# Tuning a minibinder against a mycobacterial peptidase

The target is a peptidase from the Mycobacteriaceae, possibly a single domain of a larger protein. The binding site is a mostly helical surface where leucines and aromatic rings lie among charged side chains.

Target sequence: MSATALRIVLTHELFHYAARVDTALDAPRWLTEGVADFVARPTTSQPAEAPPAALPSDDDLDIPGPARSRAYDRAWWFTRFVADTYGTTKLRDLYLAACGPGHSDLPRAALEVLGTDAVGLLAGWQQWMSVSS

The starting binder, 74 residues with four helices: MKKITKEDIREELLSALEKDPVFIELPGLGGFTEETVERFVEENGSEYERELSKAANSDDDIDPYEFIYELRRR

This is the structural model for those sequences.
């Protein structure tokens, strides 16, 4: 494991430890993993794939092999999109609304926190992926 | 034989806290502080020392996401 990978892994896990009291057991795992990588990964890389047709899902993370790595990358890109478009304070607020104790589902959380519905959220992310690639 | 010690883990995390503006404060999420790092190492350091040392000694180059996935799955 490279020194860069070691730092990313450790910082990723430190985020989960630090956020443990603010993360519900039934939180969407892809979003909690995406924010952990937002914290842990350097912002030097660009999206390497075409924009996905749907928002990330937990099922994507369970597909073994290269597809899993792509699912983690997409979750990370989504959190970067939120931070770039709405700011890091809004990314934090989205995390708490979608992943915290008493959380709602993502579409409701996005409407309350970001002011956009699920269709707008997906379209914004897809556009961000296209411009950033 | 490679070993990644608790002190290696502590030093890496402390160094990470100093370097990257991506460590933007997420208020209410416990904060990324030296105290949090020390507590993380105290509570989890032996497990990470073991698991990271196993990964470092593997003949295969371990994908970080496979490592994270397996660690969090159990």
């Amino acid at each position: 494991m490279s020194a860069t990978a070691l730092r990313i892994v450790l910082t990723h896990e430190l985020f989960h430890y630090a956020a443990r009291v603010d993360t519900a057991l039934d939180a969407p795992r892809w979003l909690t993993e995406g924010v952990a990588d937002f914290v842990a990964r350097p912002t030097t890389s660009q999206p390497a794939e075409a924009p996905p047709a749907a928002l990330p899902s937990d099922d994507d993370l369970d597909i073994p092999g290269p597809a899993r790595s792509r699912a983690y990358d997409r979750a990370w890109w989504f959190t970067r999109f939120v931070a770039d478009t709405y700011g890091t304070t809004k990314l934090r607020d989205l995390y708490l609304a979608a992943c915290g104790p008493g959380h709602s589902d993502l579409p409701r959380a996005a409407l309350e926190v970001l002011g956009t519905d699920a269709v707008g959220l997906l379209a914004g992310w897809q556009q961000w992926m296209s411009v950033s690639s | 034989m490679k070993k990644i010690t608790k002190e290696d883990i502590r030093e890496e995390l402390l160094s990470a806290l100093e370097k990257d503006p991506v460590f933007i404060e997420l208020p209410g999420l416990g904060g990324f502080t030296e105290e949090t790092v020390e507590r993380f190492v105290e509570e989890n350091g032996s497990e990470y020392e073991r698991e990271l040392s196993k990964a470092a000694n593997s003949d295969d180059d371990i994908d970080p996401y496979e490592f994270i996935y397996e660690l969090r799955r159990r």

Every structure and outcome here comes from a prediction of the interface, with nothing measured at the bench. Each mutant is built on and compared with the baseline, the best design so far. Changes always refer to the binder.

## Leu13Ile + Leu52Phe + Leu71Tyr

What happens when three leucines, in helices 1, 3 and 4, are replaced? The modelled interface deteriorates sharply, and the baseline stays. Binder Phe52 adds contact with target Val9, and binder Tyr71 reaches target Glu13. However, binder Ile13 keeps only target Leu10, where leucine also covered Leu14, and hydrogen bonds to target Arg7 and Glu13 disappear. The larger rings may disturb the fit nearby.

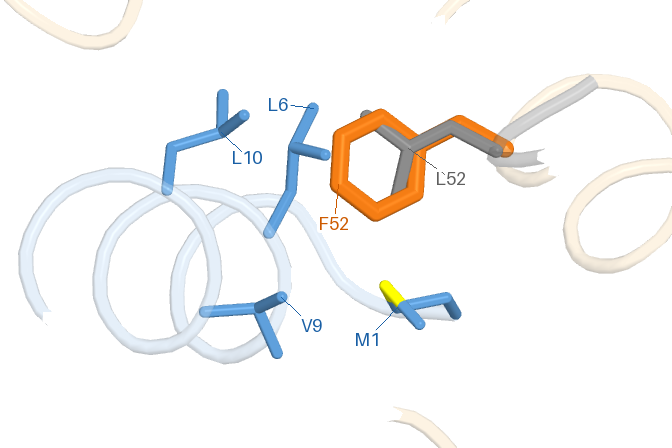
Leu52Phe beside target Leu6, Val9 and Leu10, with the old side chain gray, the new one orange and target residues blue. Dashes in these pictures mark polar contacts in a single prediction; the discussion ignores those that don't recur across predictions.

## Lys19Glu + Pro27Trp + Tyr48Phe

How does a charge reversal in helix 1 fare alongside two aromatic changes? Predicted binding is about the same, so none is kept. Binder Glu19 turns a like-charge encounter with target Arg7 into a salt bridge, and binder Trp27 lies against target Phe15, Arg92 and Tyr95. Binder Phe48, lacking a hydroxyl, gives up the hydrogen bond to target Glu13. Gains and losses may cancel.

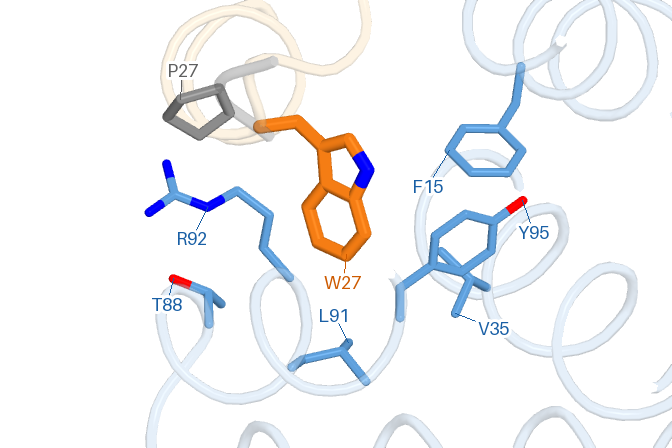
Pro27Trp with target Phe15, Arg92 and Tyr95.

## Val22Ala + Pro27Trp + Gly31Lys

What about that tryptophan with other changes in helix 2 and the following loop? The computed result hardly moves, and the baseline stands. Binder Trp27 again meets target Phe15 and Tyr95, binder Lys31 pairs with target Asp22, and binder Ala22 loses valine's faint contact with target Phe38 and Val39. The new contacts bring no net benefit.

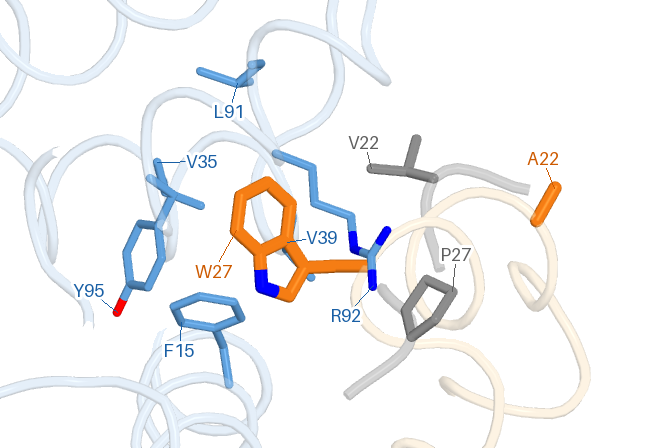
Pro27Trp and Val22Ala near target Phe15, Val39 and Tyr95, with the old binder laid onto the new pose.

## Ile9Glu + Gly30Trp + Leu71Arg

What do two helical charges and a loop tryptophan do? They are computed to be unfavorable and are dropped. Binder Trp30 spreads over target Phe15, Ala19, Arg92 and Tyr95, but the pose shifts and helix 4 loses contacts with target Asp37 and Ser69. Binder Arg71 only grazes target Glu13. Binder Glu9 still lies against target Leu10, probably a poor neighbor for a charge.

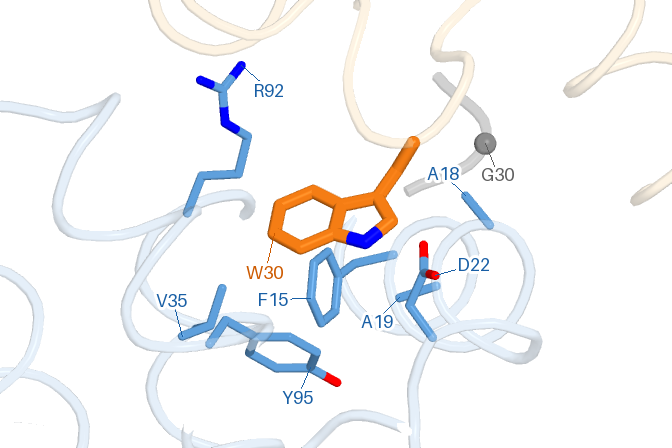
Gly30Trp among target Phe15, Ala19, Arg92 and Tyr95.

## Val22Ile + Phe23His + Ile68Thr

How do more polar residues in helices 2 and 4 fare, with a slightly larger one at position 22? The prediction is essentially level, leaving the baseline in place. Binder Ile22 and His23 make no lasting contact, whereas Phe23 touched target Thr11 and Val39. Binder Thr68 keeps target His12 but releases Val9 and Tyr72. New contacts elsewhere, with target Met1, Val9 and Ala18, may compensate.

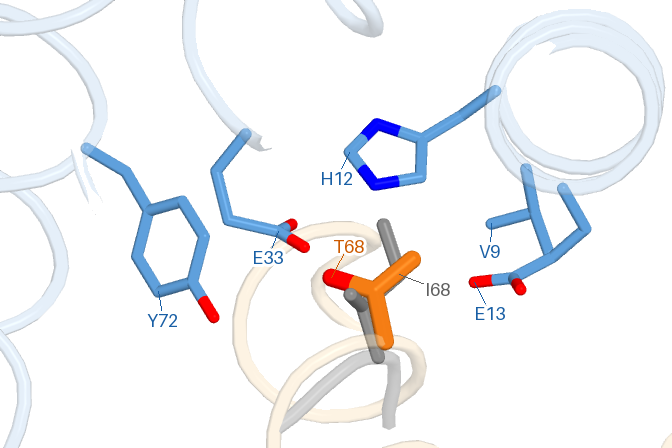
Ile68Thr beside target Val9, His12 and Tyr72.

## Leu26Met + Ala56Val + Tyr65Thr

What comes of one change each in helices 2, 3 and 4? The modelled interface improves, and this mutant becomes the baseline. Flexible binder Met26 trades target Phe15 for Leu91 while retaining Arg92. Binder Val56 brushes target Met1, which gains a backbone hydrogen bond with binder Ala55. Binder Thr65 keeps target Tyr72 but surrenders tyrosine's hydrogen bonds to target Asp37, Arg41 and Asp73. A smaller residue may let the binder settle better, though no change is tested alone.

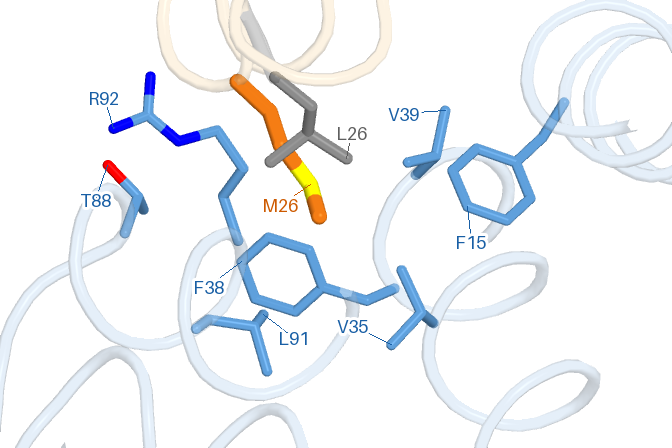
Leu26Met with target Phe15, Leu91 and Arg92.

## Leu13Ile + Leu17Phe

Does it matter which hydrophobic residues line helix 1? This pair is predicted to impair binding and is set aside. Binder Phe17 makes firmer contact with target Leu14, but binder Ile13 again loses that residue, and binder Phe32 leaves target Phe15 and Val39. Isoleucine branches closer to the backbone than leucine, which may limit its reach.

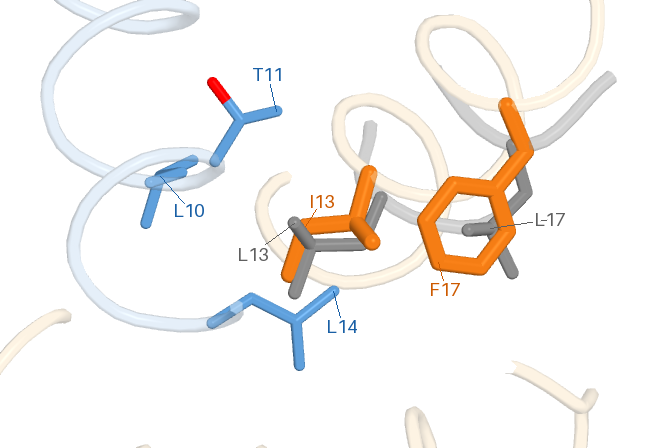
Leu13Ile and Leu17Phe facing target Leu10, Thr11 and Leu14.

## Gly31Asn + Phe67Leu

What follows from a loop asparagine and one less ring in helix 4? The mutant roughly ties with the baseline and is not adopted. Binder Asn31, like glycine, just skims target Ala18. Binder Leu67 holds target Val9 but no longer reaches Met1, suggesting the ring is dispensable in this combination.

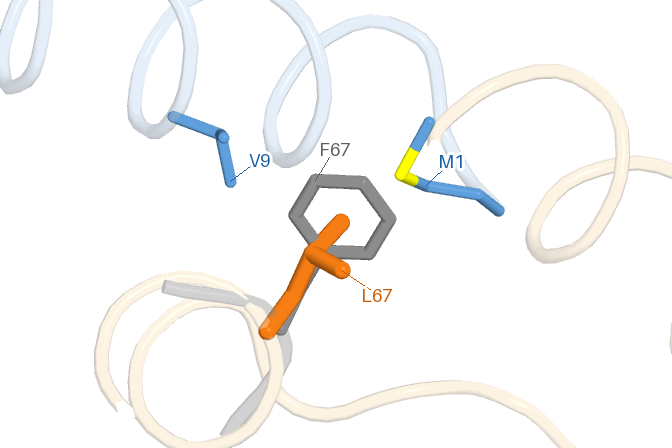
Phe67Leu beside target Met1 and Val9.

## Tyr48Phe + Arg73His

What if helix 3 loses a hydroxyl and helix 4 gains a histidine? Predicted binding holds steady, as does the baseline. Binder Phe48 exchanges the hydrogen bond to target Glu13 for contact with target Leu10, while binder His73 lightly touches target Asp62. With both Phe48 mutants neutral, that hydrogen bond looks optional.

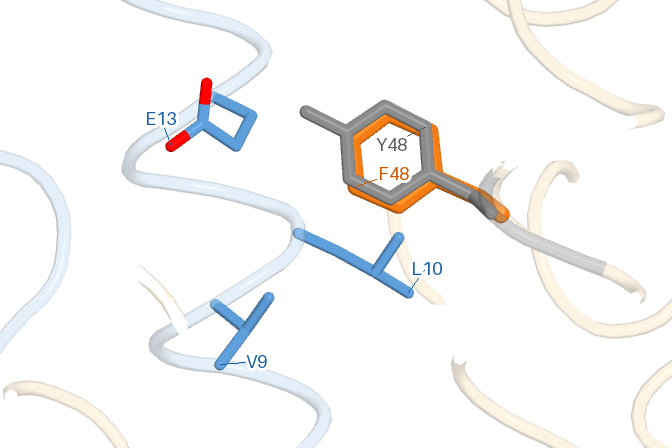
Tyr48Phe next to target Val9, Leu10 and Glu13.

## Leu13Ser + Glu43Gln + Pro64Glu

How do polar replacements in helices 1, 3 and 4 perform? They are computed to be strongly unfavorable, and all are discarded. Binder Gln43 preserves the hydrogen bond to target Tyr17. Binder Glu64 forms a salt bridge with target Arg41 in place of proline's contacts with target Ala5 and Ile8. Binder Ser13 loses target Leu14 and scarcely reaches Leu10. Lost hydrophobic packing probably outweighs the new ion pair.

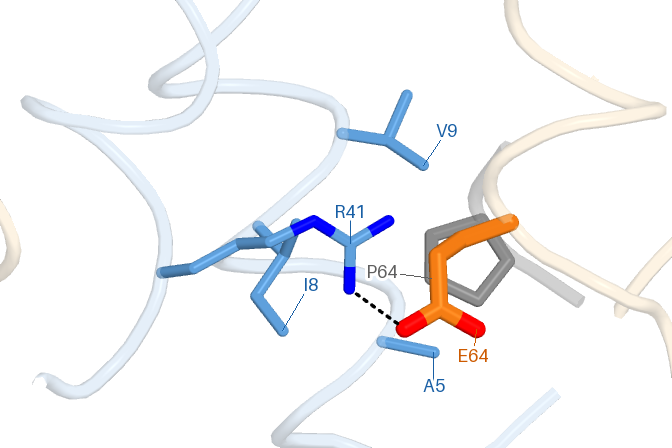
Pro64Glu with target Ala5, Ile8 and Arg41.

## Val37Ala + Phe40Met + Ile62Phe

What happens when helix 3 sheds bulk and the following loop gains it? The modelled interface is neither better nor worse, so the baseline continues. Binder Ala37 loosens from target Leu14, and binder Met40 keeps target Leu14 and Tyr17 but loses Glu13. Binder Phe62 extends from target Met1 to Ala5 and Val9, perhaps making up the difference.

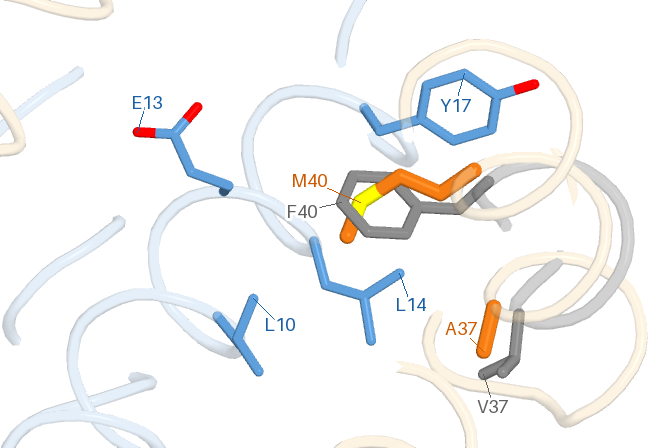
Phe40Met and Val37Ala opposite target Glu13, Leu14 and Tyr17.

## Ala16Val + Gly31Lys + Arg72Glu

What about reversing a charge in helix 4 while enlarging two small residues? The combination is predicted to improve binding and becomes the baseline. Binder Val16 adds contact with target Thr11, and the backbone of binder Lys31 hydrogen-bonds to that of target Ala18. Binder Glu72 replaces arginine's salt bridges to target Glu13 and Glu33 with hydrogen bonds to target His12 and His16. The histidines may offset the nearby like charges, but the credit cannot be divided, and Lys31 appeared earlier in a neutral mutant.

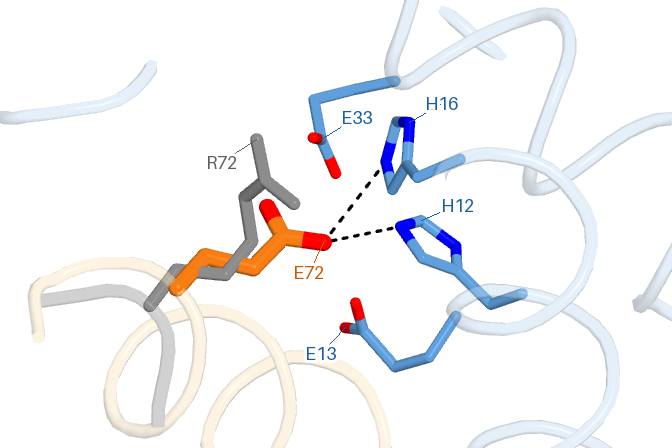
Arg72Glu among target His12, Glu13, His16 and Glu33.

## Met26Gln + Tyr69Met

What if helix 2 gains an amide and helix 4 loses a tyrosine? This mutant is inferior by the score and goes no further. Binder Gln26 loses methionine's contact with target Arg92, plausibly because an amide suits the largely hydrophobic surroundings poorly. Binder Met69 still lies against target Arg68 and Tyr72 but cannot replace tyrosine's hydrogen bond to target Asp62. Either loss could be responsible.

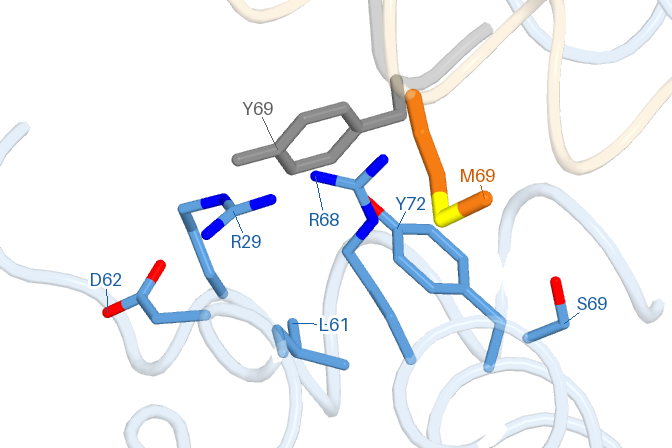
Tyr69Met near target Asp62, Arg68 and Tyr72.

## Pro27Val + Phe32Val

How do two valines fare in helix 2 and its adjoining loop? The change is computed to be favorable, and both join the baseline. Binder Val27 keeps the backbone hydrogen bond to target Arg92 and adds packing against target Phe15 and Ala18. Binder Val32 retains only target Ala18, leaving Phe15, which binder Phe23 now also touches. Binder Glu25 gains a hydrogen bond to target Thr88. Removing the ring may give helix 2 room to sit closer.

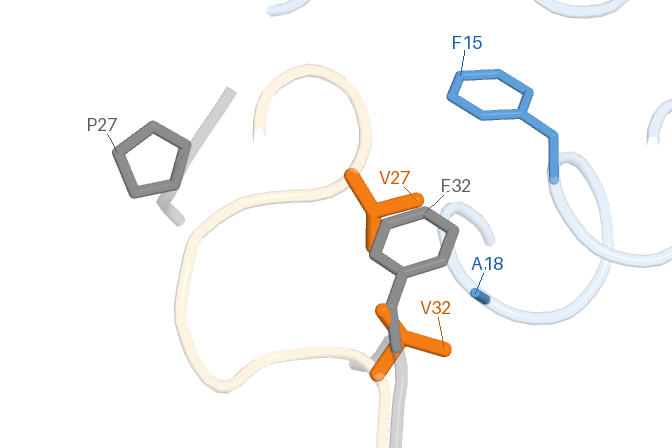
Pro27Val and Phe32Val around target Phe15 and Ala18, with the old binder laid onto the new pose.

## Phe40Tyr + Pro64Ile + Leu71Val

What do an added hydroxyl in helix 3 and two branched residues in helix 4 bring? The modelled interface deteriorates badly, and the baseline is retained. Binder Tyr40 and Ile64 keep their predecessors' partners, while binder Val71 loses the contact leucine now makes with target Glu13. Contacts with target Leu14, Tyr17 and Arg92 slip elsewhere. These losses do not clearly explain so large a drop.

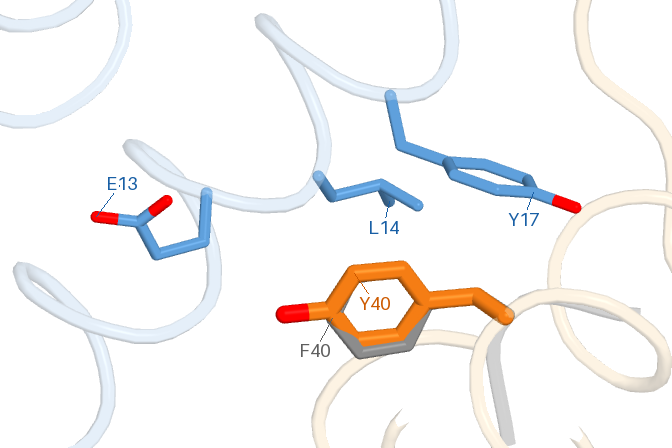
Phe40Tyr against target Glu13, Leu14 and Tyr17.

## Leu29Pro + Arg73His

Do a loop proline and a histidine near the chain's end matter? The prediction is almost unchanged, and neither is carried forward. Binder position 29 has no stable target contact before or after, and binder His73 only brushes target Arg29 and Asp62. Both seem peripheral.

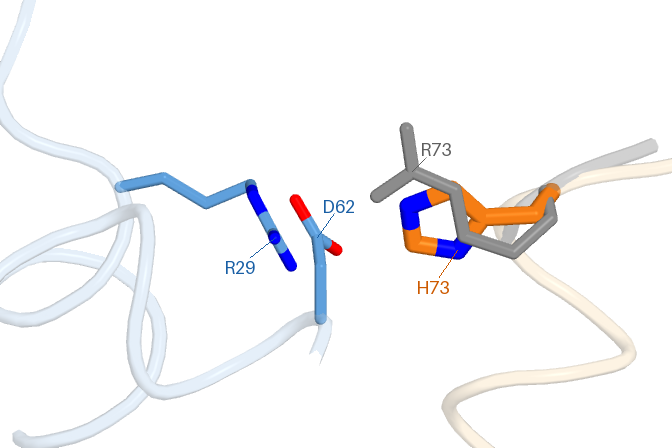
Arg73His near target Arg29 and Asp62.

## Tyr48Arg + Leu71Lys + Glu72Tyr

What results from making helices 3 and 4 more positive? Predicted binding is greatly impaired, so the baseline remains. Binder Arg48 forms a salt bridge with target Glu13 but abandons target Leu10, and binder Lys71 makes only glancing contact with target Glu13. Binder Tyr72 hydrogen-bonds to that glutamate while losing target His12 and His16. Matching the glutamate's charge apparently does not repay the lost packing and histidine bonds.

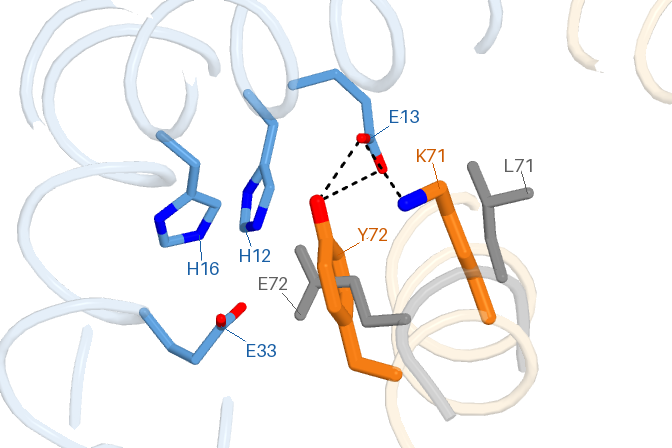
Glu72Tyr and Leu71Lys beside target His12, Glu13, His16 and Glu33.

## The resulting design

The best design is the Pro27Val + Phe32Val mutant, which also carries Leu26Met + Ala56Val + Tyr65Thr and Ala16Val + Gly31Lys + Arg72Glu. Its interface is confidently modelled and predicted to be far better than the starting one.

Final sequence: MKKITKEDIREELLSVLEKDPVFIEMVGLGKVTEETVERFVEENGSEYERELSKAVNSDDDIDPTEFIYELERR

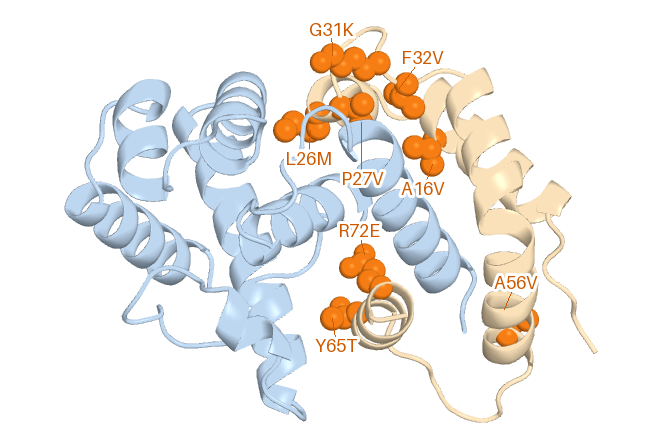
The final complex, with the target pale blue, the binder pale orange and side chains that differ from the start as orange spheres.

## What this target wants from a binder

The predictions favor hydrophobic cover for target Leu10, Leu14 and Tyr17, supplied by binder Ile9, Leu13, Phe40 and Leu52, with either Tyr or Phe at 48. Around target Phe15, Ala18 and Leu91, they favor binder Met26 and compact valines at 27 and 32. Tryptophan at binder position 27 or 30 adds contacts without a predicted gain.

In binder helix 4, the favored set is Pro64 against target Ala5 and Ile8, a small Thr65, Tyr69 bonding to target Asp62, and Glu72 facing target His12 and His16.

The predictions argue against replacing binder Leu13, Pro64 or Leu71, since every mutant that does so fares worse, although always with other changes present. They also discourage trading snug packing for a salt bridge: charge pairing alone is a poor guide on this surface.